Interviewer: How does an antibody grip a surface crowded with negative charge? This site on the bacterial nucleoid-associated protein DD394_05130 combines an aspartate-rich loop with a helix bearing both acidic and greasy side chains.

The target is: MQRQIMKQMQKMQNDLASAQKELESATVEGVAGGGAVKVVVTGAQIVKSISISKDAVDPDDMGVLEDLVLVAINDGLEKSRELSSNRMGRVAAGLNLPPGLF

The starting Fv is: VH: EVQLVESGGGLVKPGGSLRLSCAASGFTFDIYSMHWVRQAPGKGLEWVSSIRTVSGKIYYADSVKGRFTISRDNSGNSLFLQMNSLRVEDTAVYYCARVNFGFKGGKLTSYLDNWGQGTLVTVSS VL: QSVLTQTPSASGTPGQRVTISCSGSRSNLGSRAAYWFQQFPGAAPQLLIYRNNNRASGVPARFSGSKSDTSASLAISGLRSEDEAHYYCAARGDDGDSWVFGGGTKVTVL

The predicted pose of the binder on its target:
């Protein structure tokens, strides 16, 4: 009984570490303005890069660019959360745990 | 169909208050910056205030700073203007207007594309 | 007194060309695009021209805009009775988000 519990705990630690490592290197893309602003976000919620089309700039209204960047970042972060939730859901399923524990 | 409908105008004495509302329909309200523009009877257009959608940044004309407060309720598709310490010179038709943006001719452009019909505010003794 | 100065009135007969001028400064029309709005009596303004010379959706080709240095112009070719309205030029302000309007030009069709 104690040996079985220790094995389950070690498997959980290994599965979580593997999932976290995968998420650190996985990426998703947030977009706004029909692709005029693109943001790359890791599965670990790190914004990696931003790409802005020159045509996405109205010098008479810089606030539109600011809003597009915010939209793209939030889109990328939401996709990153979905990626993380799905990956951690597979860990929970392998351990017979509810998906919402992570 | 884009629609903007202002309400809350009326007659008020100097020093009084009014709250204007603008009900939006036919578009995704929470992605557009919204503006108030006014027009005194027989006069031209004067910009009053704006509120950006995502950043929430707020701007006022010098003539109304400290007296007017713009706000929005994105879940209720509504724009508001709280007007305090009203003066006779605030008498005007108040329009709400949407700033749209798009890639016209391959370039981003922002523009006031839709206006409501306006609501009249009269400040008189 | 407006930051953008418009001719106060213009008139023509049907079929004529009418030109409306809008004068600004280096800090507005000299560095920023011009916009034009049409306003019929008792109605809200409507966008006519954006970014100097682009017609808004549904605006007839007889309306054209131009900008040179610190001035903007609106031309109405083939003037029609339904063009009788007030016309306002505008530009974005330098405070981040505001709009600056001209005093307006009343176009009368004789």
């Amino acid at each position: 009984m104690q040996r079985q519990i220790m094995k389950q705990m070690q498997k959980m630690q290994n599965d979580l570490a593997s999932a976290q490592k995968e998420l650190e290197s996985a990426t998703v893309e947030g977009v706004a303005g029909g692709g005029a602003v693109k943001v790359v976000v890791t599965g670990a919620q790190i914004v990696k890069s931003i790409s802005i089309s020159k045509d996405a700039v109205d010098p008479d209204d810089m606030g539109v660019l600011e809003d597009l960047v915010l939209v793209a970042i939030n889109d990328g972060l939401e996709k990153s959360r979905e990626l993380s939730s799905n990956r951690m859901g597979r860990v929970a399923a392998g351990l017979n745990l509810p998906p919402g524990l992570f | 169909e884009v629609q903007l409908v202002e309400s809350g105008g009326g007659l008020v004495k100097p020093g009084g208050s009014l709250r204007l509302s603008c009900a939006a329909s036919g578009f995704t309200f929470d992605i557009y910056s919204m503006h108030w523009v006014r027009q005194a009877p027989g006069k031209g257009l004067e910009w009053v205030s704006s509120i950006r959608t995502v950043s929430g940044k707020i701007y006022y004309a010098d003539s109304v700073k400290g007296r007017f407060t713009i706000s929005r309720d994105n879940s209720g598709n509504s724009l508001f203007l709280q007007m305090n310490s009203l003066r006779v010179e605030d008498t005007a038709v108040y329009y709400c207007a949407r700033v749209n943006f798009g890639f016209k001719g391959g370039k981003l452009t922002s523009y006031l594309d839709n206006w409501g019909q306006g609501t009249l505010v009269t400040v008189s003794s | 007194q407006s930051v953008l100065t418009q001719t106060p009135s213009a008139s023509g007969t049907p079929g004529q060309r009418v030109t409306i001028s809008c004068s600004g400064s280096r800090s507005n029309l000299g560095s920023r695009a011009a916009y034009w709005f049409q306003q019929f009596p008792g109605a809200a303004p409507q966008l006519l021209i954006y970014r100097n010379n682009n017609r808004a959706s549904g605006v007839p080709a007889r309306f054209s805009g131009s900008k040179s240095d610190t001035s903007a112009s609106l031309a109405i070719s083939g003037l029609r009775s339904e063009d009788e309205a007030h016309y306002y030029c505008a530009a974005r302000g330098d405070d981040g988000d505001s709009w600056v309007f001209g005093g307006g030009t009343k176009v009368t069709v004789l």

Designer: Burying carboxylates strips away their water, so they need charges or hydrogen bonds in return. Every structure and binding outcome here is computed, not measured. Numbering runs sequentially along each chain, and each round is compared with the working design, the best so far.

Interviewer: The first round changes heavy Val54 to Leu and heavy Leu108 to Tyr. Val54 rests on target Asp67 and Leu70. Leu108 pairs backbones with target Asp55 and touches Ala56 and Val64. Better, worse or equivalent?

Designer: A worse binder, by prediction. The variant has no reliable placement, so its contacts are unknown. Both side chains grow, and either might crowd the interface.

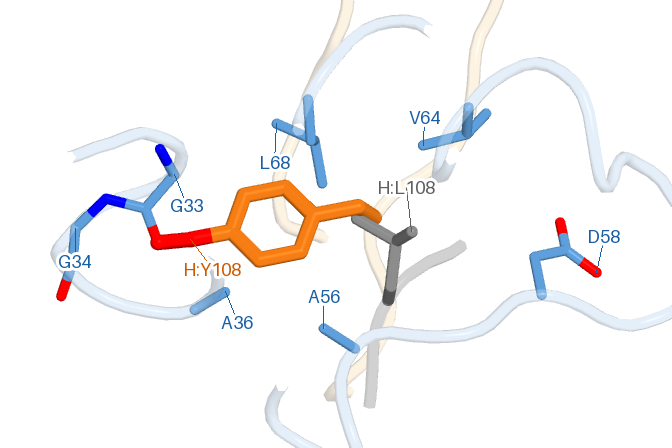
Heavy Leu108 to Tyr near target Ala56 and Val64, with the old side chain gray, the new one orange and the target blue. These views use one predicted model apiece and draw its polar contacts as dashes; some don't hold up in repeat predictions, and the text doesn't count them.

Interviewer: What is your verdict on heavy Ser55 to Asp with heavy Leu108 to Ile? Ser55 hydrogen-bonds to target Asp67, and Leu108 lies along Asp55 and Ala56.

Designer: A predicted hindrance, with no trustworthy pose. A carboxylate beside target Asp67 should be repelled, though isoleucine's branching near the backbone could also be responsible.

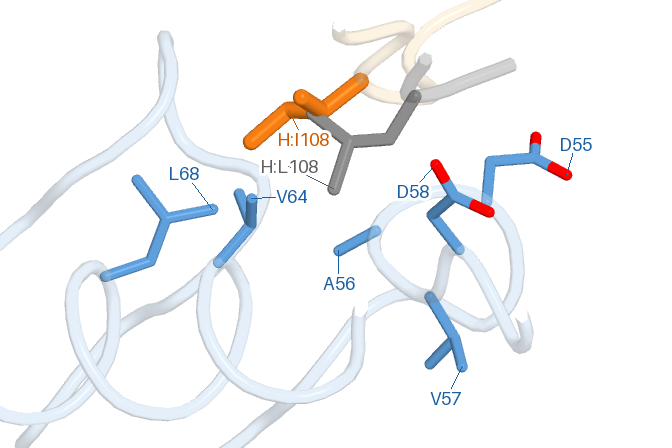
Heavy Leu108 to Ile, overlaid on the earlier pose near target Asp55 and Ala56.

Interviewer: Heavy Ser33 only grazes target Asp67, while heavy Ser55 bonds to it. Describe binding with Ser33 to Phe and Ser55 to Met.

Designer: It is modelled as weaker, and the docking is uncertain. Two large nonpolar groups probably make poor neighbours for that carboxylate.

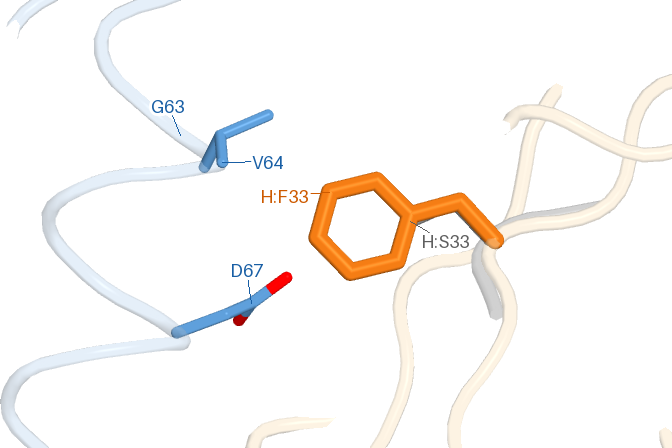
Heavy Ser33 to Phe, overlaid on the earlier pose near target Val64 and Asp67.

Interviewer: Heavy Phe103 leans on target Ala56, and light Arg51 forms a salt bridge with target Asp58. Is Phe103 to Val with Arg51 to Glu bad news?

Designer: Yes, predicted binding falls. No dependable pose emerges, but the charge reversal plausibly turns attraction into repulsion, and valine offers less packing surface.

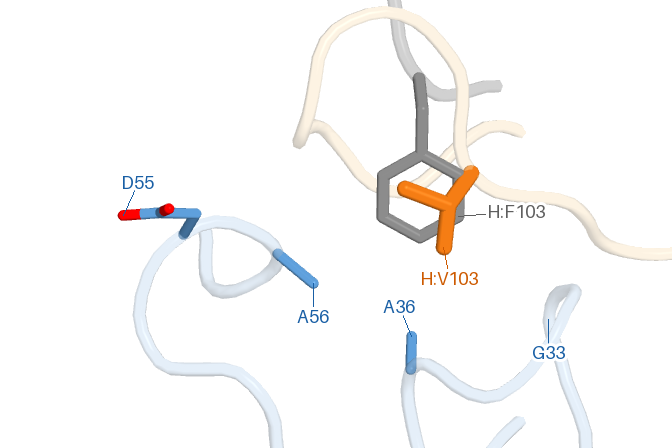
Heavy Phe103 to Val near target Gly33 and Ala56.

Interviewer: Heavy Arg52 bridges target Asp61 and Asp67 and touches Gly63, while heavy Val54 sits on Asp67 and Leu70. Does Arg52 to Leu with Val54 to Arg bind more tightly?

Designer: No, less tightly in the prediction, with the pose unresolved. The loop keeps its net charge, so I suspect the charge's location matters.

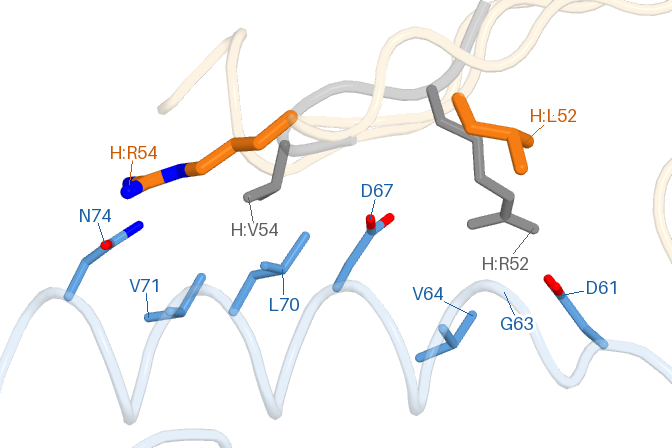
Heavy Arg52 to Leu and Val54 to Arg, overlaid on the earlier pose near target Asp61, Asp67 and Leu70.

Interviewer: Evaluate heavy Phe101 to Tyr with light Asp97 to Pro. Phe101 contacts target Val64 and Leu68, and Asp97 lies near target Asp61.

Designer: A better predicted binder, so both mutations enter the working design. Tyrosine keeps the same partners, and proline merely brushes target Asp61. Removing a like charge is a likely benefit, though nothing isolates it. Heavy Ile31 gains target Val71, and heavy Arg52 and Thr53 settle against Asp67. Heavy Val54, Phe103 and Leu108 lose touch with target Asp67, Ala56 and Val64, respectively.

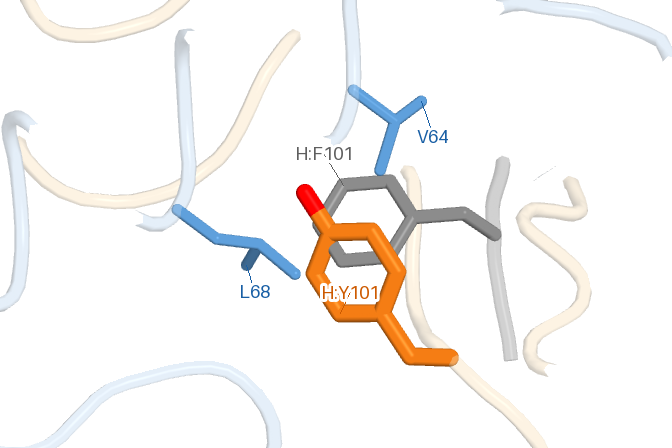
Heavy Phe101 to Tyr beside target Val64 and Leu68.

Interviewer: Do heavy Tyr101 to Arg and light Pro97 to Asn help or hinder? The ring covers target Val64 and Leu68, and the proline skims Asp61.

Designer: They are predicted to hinder, and the placement is unclear. Even on an acidic target, arginine may suit a greasy patch poorly. Asparagine could also loosen the light loop.

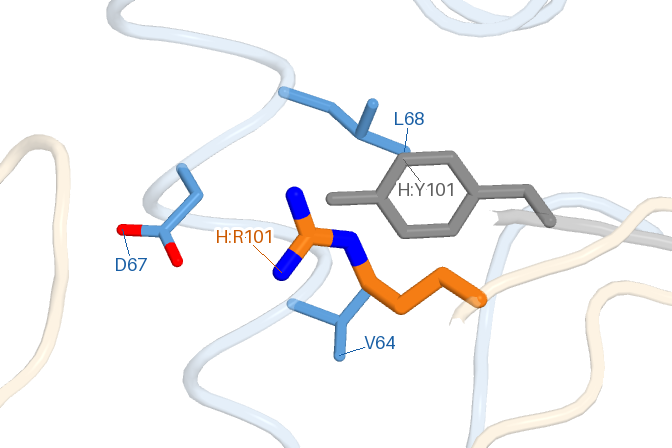
Heavy Tyr101 to Arg near target Val64, Asp67 and Leu68.

Interviewer: How does heavy Arg52 to Tyr with heavy Thr53 to Tyr compare? Arg52 pairs with target Asp61 and Asp67, and Thr53 presses on Asp67.

Designer: Its computed binding is far weaker, without a credible pose. Tyrosine cannot make those salt bridges, and adjacent rings may be too bulky.

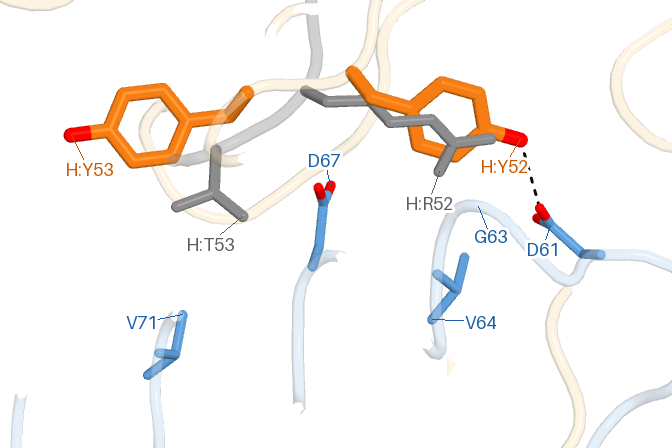
Heavy Arg52 and Thr53, each changed to Tyr, near target Asp61 and Asp67.

Interviewer: Is heavy Leu108 to Phe with light Pro97 to Asn bad news? Leu108 holds target Asp55 and Ala56, and Pro97 just reaches Asp61.

Designer: Yes, very bad news for predicted binding, and the geometry is uncertain. The ring might disturb the backbone pairing, but Asn97 appears in an earlier losing pair too, so either could be the cause.

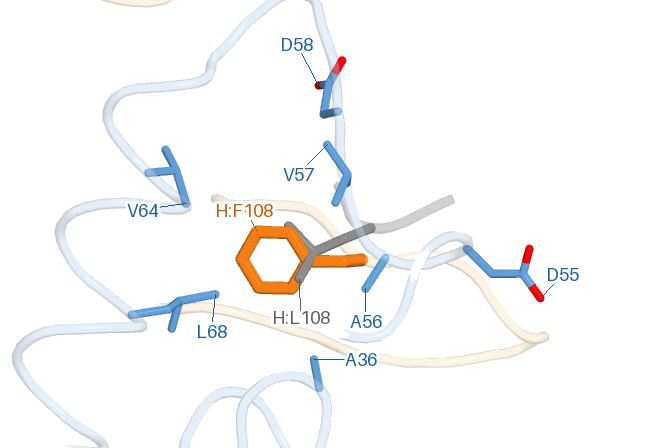
Heavy Leu108 to Phe near target Asp55, Ala56 and Val64.

Interviewer: Heavy Tyr111 has no lasting target contact, and light Gly96 grazes target Asp60 and Asp61. Does Tyr111 to Ile with Gly96 to Pro bind more tightly?

Designer: Yes, the prediction is tighter, and both carry forward. Pro96 now sits against target Asp61, while Ile111 still makes no steady contact. Consecutive prolines may hold the light loop in a useful shape, although heavy Ile111 could contribute indirectly.

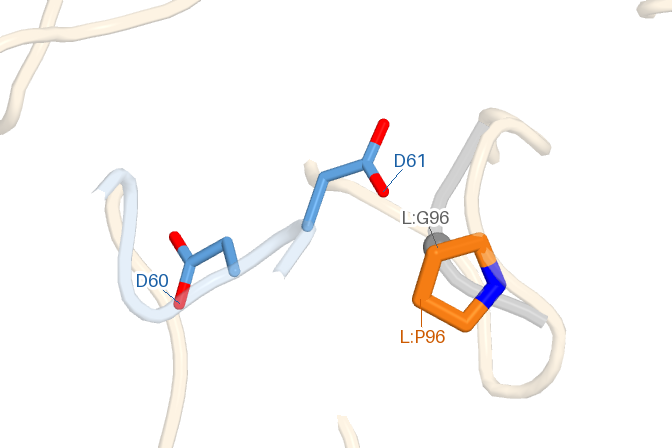
Light Gly96 to Pro beside target Asp60 and Asp61.

Interviewer: Evaluate heavy Thr53 to Lys with heavy Leu112 to Thr. Thr53 rests on target Asp67, and Leu112 has no consistent target partner.

Designer: A better binder, as modelled, and the new working design. Yet Lys53 hardly meets target Asp67, and Thr112 makes no steady contact. The pose shifts: heavy Ile31 trades target Val71 for Asp67 and Leu68, and heavy Val54 regains Asp67. Heavy Arg52 loses its Asp67 bridge, and heavy Tyr101 leaves Leu68. Added positive charge may help, but the contacts don't clearly explain the gain.

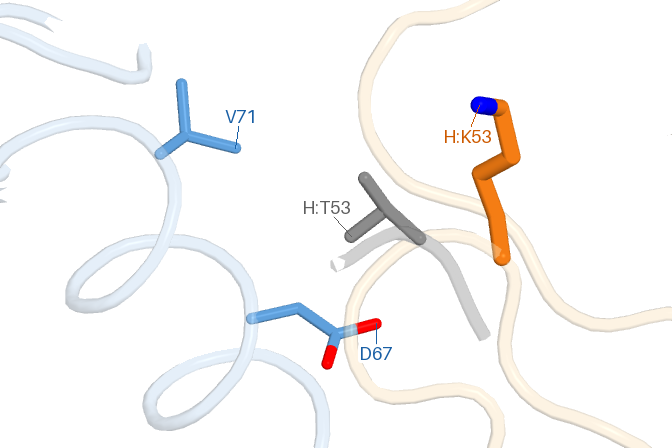
Heavy Thr53 to Lys near target Asp67 and Val71.

Interviewer: Your verdict on heavy Arg52 to His with heavy Leu108 to Ile? Arg52 now bridges target Asp61 and touches Gly63, and Leu108 still holds Asp55 and Ala56.

Designer: A severe predicted hindrance, with no settled pose. Histidine is shorter and mostly neutral, so probably cannot sustain the bridge. Isoleucine is again a suspect too.

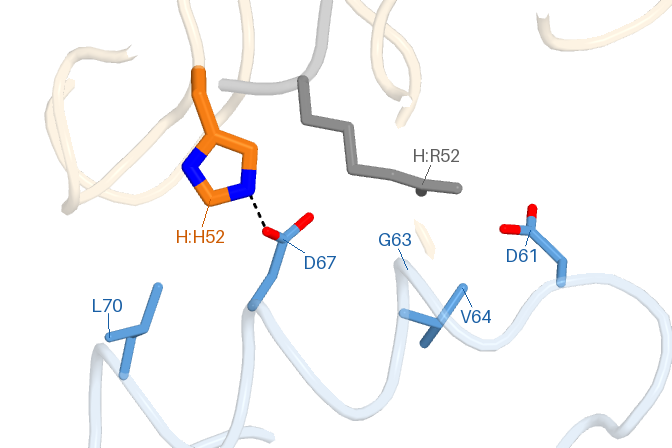
Heavy Arg52 to His near target Asp61 and Gly63.

Interviewer: Describe the variant returning heavy Thr112 to Leu and light Pro96 to Gly. Thr112 lacks a steady contact, and Pro96 meets target Asp61.

Designer: It is expected to bind much more weakly, and cannot be placed reliably. Glycine may free the light loop, or position 112 may shape the heavy one. At least one of these residues seems to matter.

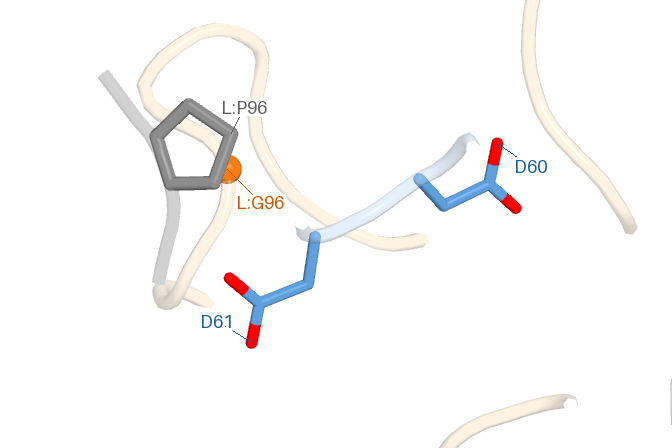
Light Pro96 to Gly near target Asp60 and Asp61.

Interviewer: Heavy Lys107 lies against target Asp55, and light Arg51 bridges target Asp58 and Asp60. Is Lys107 to Arg with Arg51 to Asn bad news?

Designer: Yes, predicted binding drops sharply. Arg107 reaches target Pro59 and forms a salt bridge with Asp60, but Asn51 keeps no steady contact. The new bridge apparently cannot make up for what light Arg51 supplies.

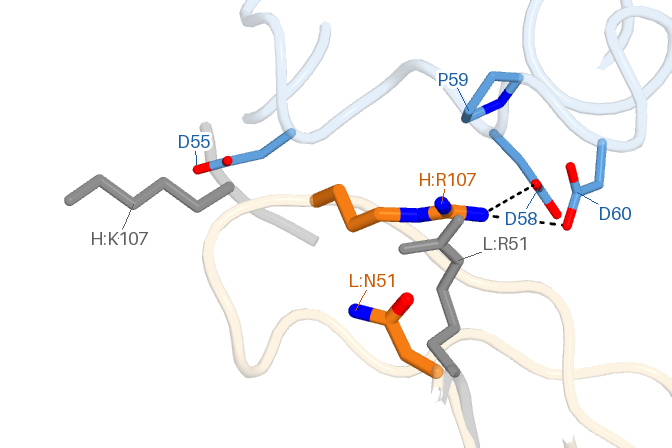
Heavy Lys107 to Arg and light Arg51 to Asn near target Asp55, Asp58, Pro59 and Asp60, with the old binder overlaid on the new pose.

Interviewer: Does heavy Ile31 to Leu with heavy Arg52 to Leu bind more tightly? Ile31 contacts target Asp67 and Leu68, and Arg52 pairs with Asp61.

Designer: No, far less tightly by prediction, and the pose is doubtful. The swap at 31 is chemically mild, so the missing charge at 52 is the likelier cause.

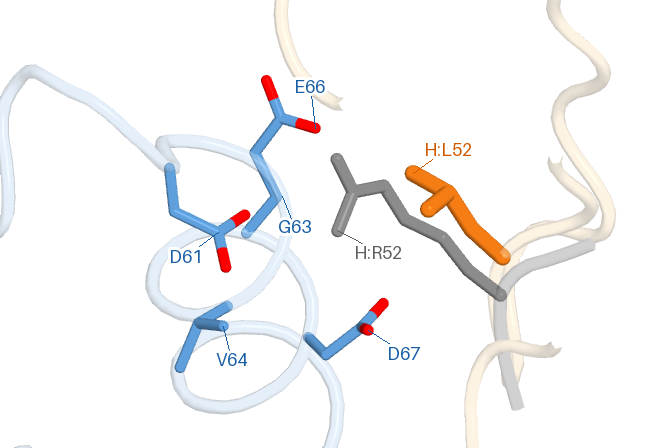
Heavy Arg52 to Leu near target Asp61, Gly63 and Asp67.

Interviewer: Evaluate heavy Arg52 to Gly with heavy Gly106 to Ser. Arg52 bridges target Asp61, while Gly106 hydrogen-bonds through its backbone to target Gly34 and Ser53.

Designer: A much worse predicted binder, with no clear docking. Glycine at 52 cannot form the bridge, and even serine may crowd the close backbone approach at 106.

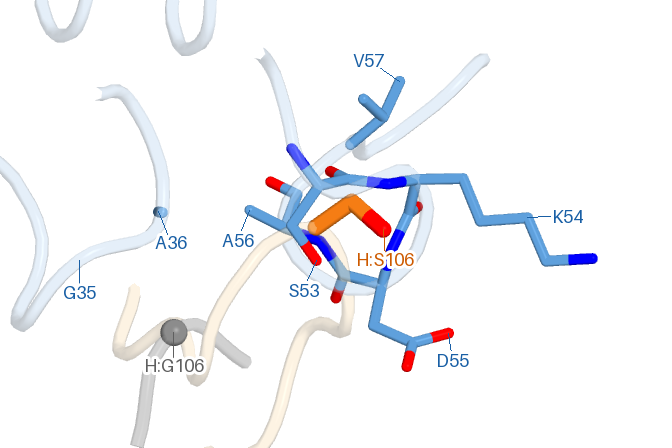
Heavy Gly106 to Ser, overlaid on the earlier pose near target Gly35 and Ser53.

Interviewer: Heavy Tyr101 now hydrogen-bonds to target Asp61 and touches Val64. Light Pro96 also meets Asp61. Do Tyr101 to Trp and Pro96 to Glu help, hinder or neither?

Designer: They hinder greatly in the model, leaving the pose undetermined. Tryptophan lacks the hydroxyl, and glutamate would bring negative charge back beside target Asp61.

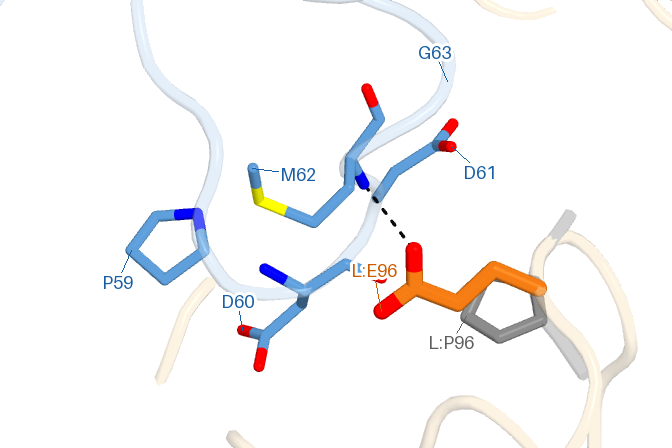
Light Pro96 to Glu near target Asp60 and Asp61.

Interviewer: Describe binding with heavy Arg52 to Gln and heavy Lys107 to Arg. The old residues engage target Asp61 and Asp55, respectively.

Designer: It is predicted to be far weaker, with no convincing pose. Glutamine can donate hydrogen bonds but has no charge, which may be decisive. Arg107 has also appeared only in losing pairs, so it may share responsibility.

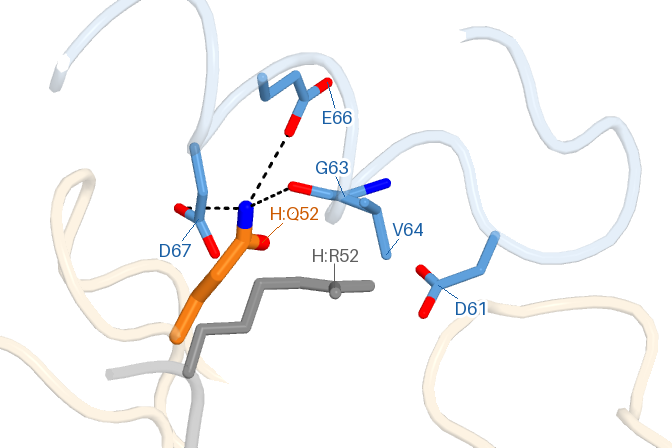
Heavy Arg52 to Gln near target Asp61 and Gly63.

Interviewer: Which design is best overall?

Designer: The working design from round eleven, with heavy Lys53, Tyr101, Ile111 and Thr112, and light Pro96 and Pro97. Its predicted binding is far better than the start's, though its modelled interface is only moderately confident.

Its sequence is: VH: EVQLVESGGGLVKPGGSLRLSCAASGFTFDIYSMHWVRQAPGKGLEWVSSIRKVSGKIYYADSVKGRFTISRDNSGNSLFLQMNSLRVEDTAVYYCARVNYGFKGGKLTSITDNWGQGTLVTVSS VL: QSVLTQTPSASGTPGQRVTISCSGSRSNLGSRAAYWFQQFPGAAPQLLIYRNNNRASGVPARFSGSKSDTSASLAISGLRSEDEAHYYCAARGDDPPSWVFGGGTKVTVL

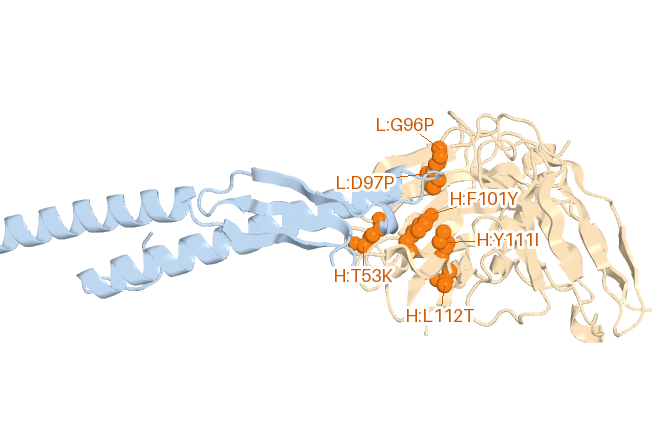
The final complex, with the target pale blue, the binder pale orange and the changed side chains as orange spheres.

Interviewer: What does this target want from a binder?

Designer: The predictions favor well-placed positive charge: heavy Arg52 and light Arg92 at target Asp61, light Arg51 at Asp58 and Asp60, and heavy Lys57 at Glu66. Hydrogen bonds supplement these, with heavy Tyr101 reaching target Asp61, heavy Ser55 reaching Asp67, and light Ala33's backbone reaching Asp60.

They also favor moderate-sized nonpolar groups, heavy Ile31 and Val54, against the target helix, and aromatic rings, heavy Tyr101 and Phe103, on target Val64 and Leu68. Heavy Gly106 and Leu108 pair backbones with target Gly34 and Asp55, which seems to suit glycine and leucine. Prolines at light 96 and 97 fit beside the acidic loop.

The predictions argue against adding carboxylates near the target's aspartates, replacing heavy Arg52 or light Arg51, and adding bulk at heavy 108. Because the mutations all come in pairs, these preferences remain inferences.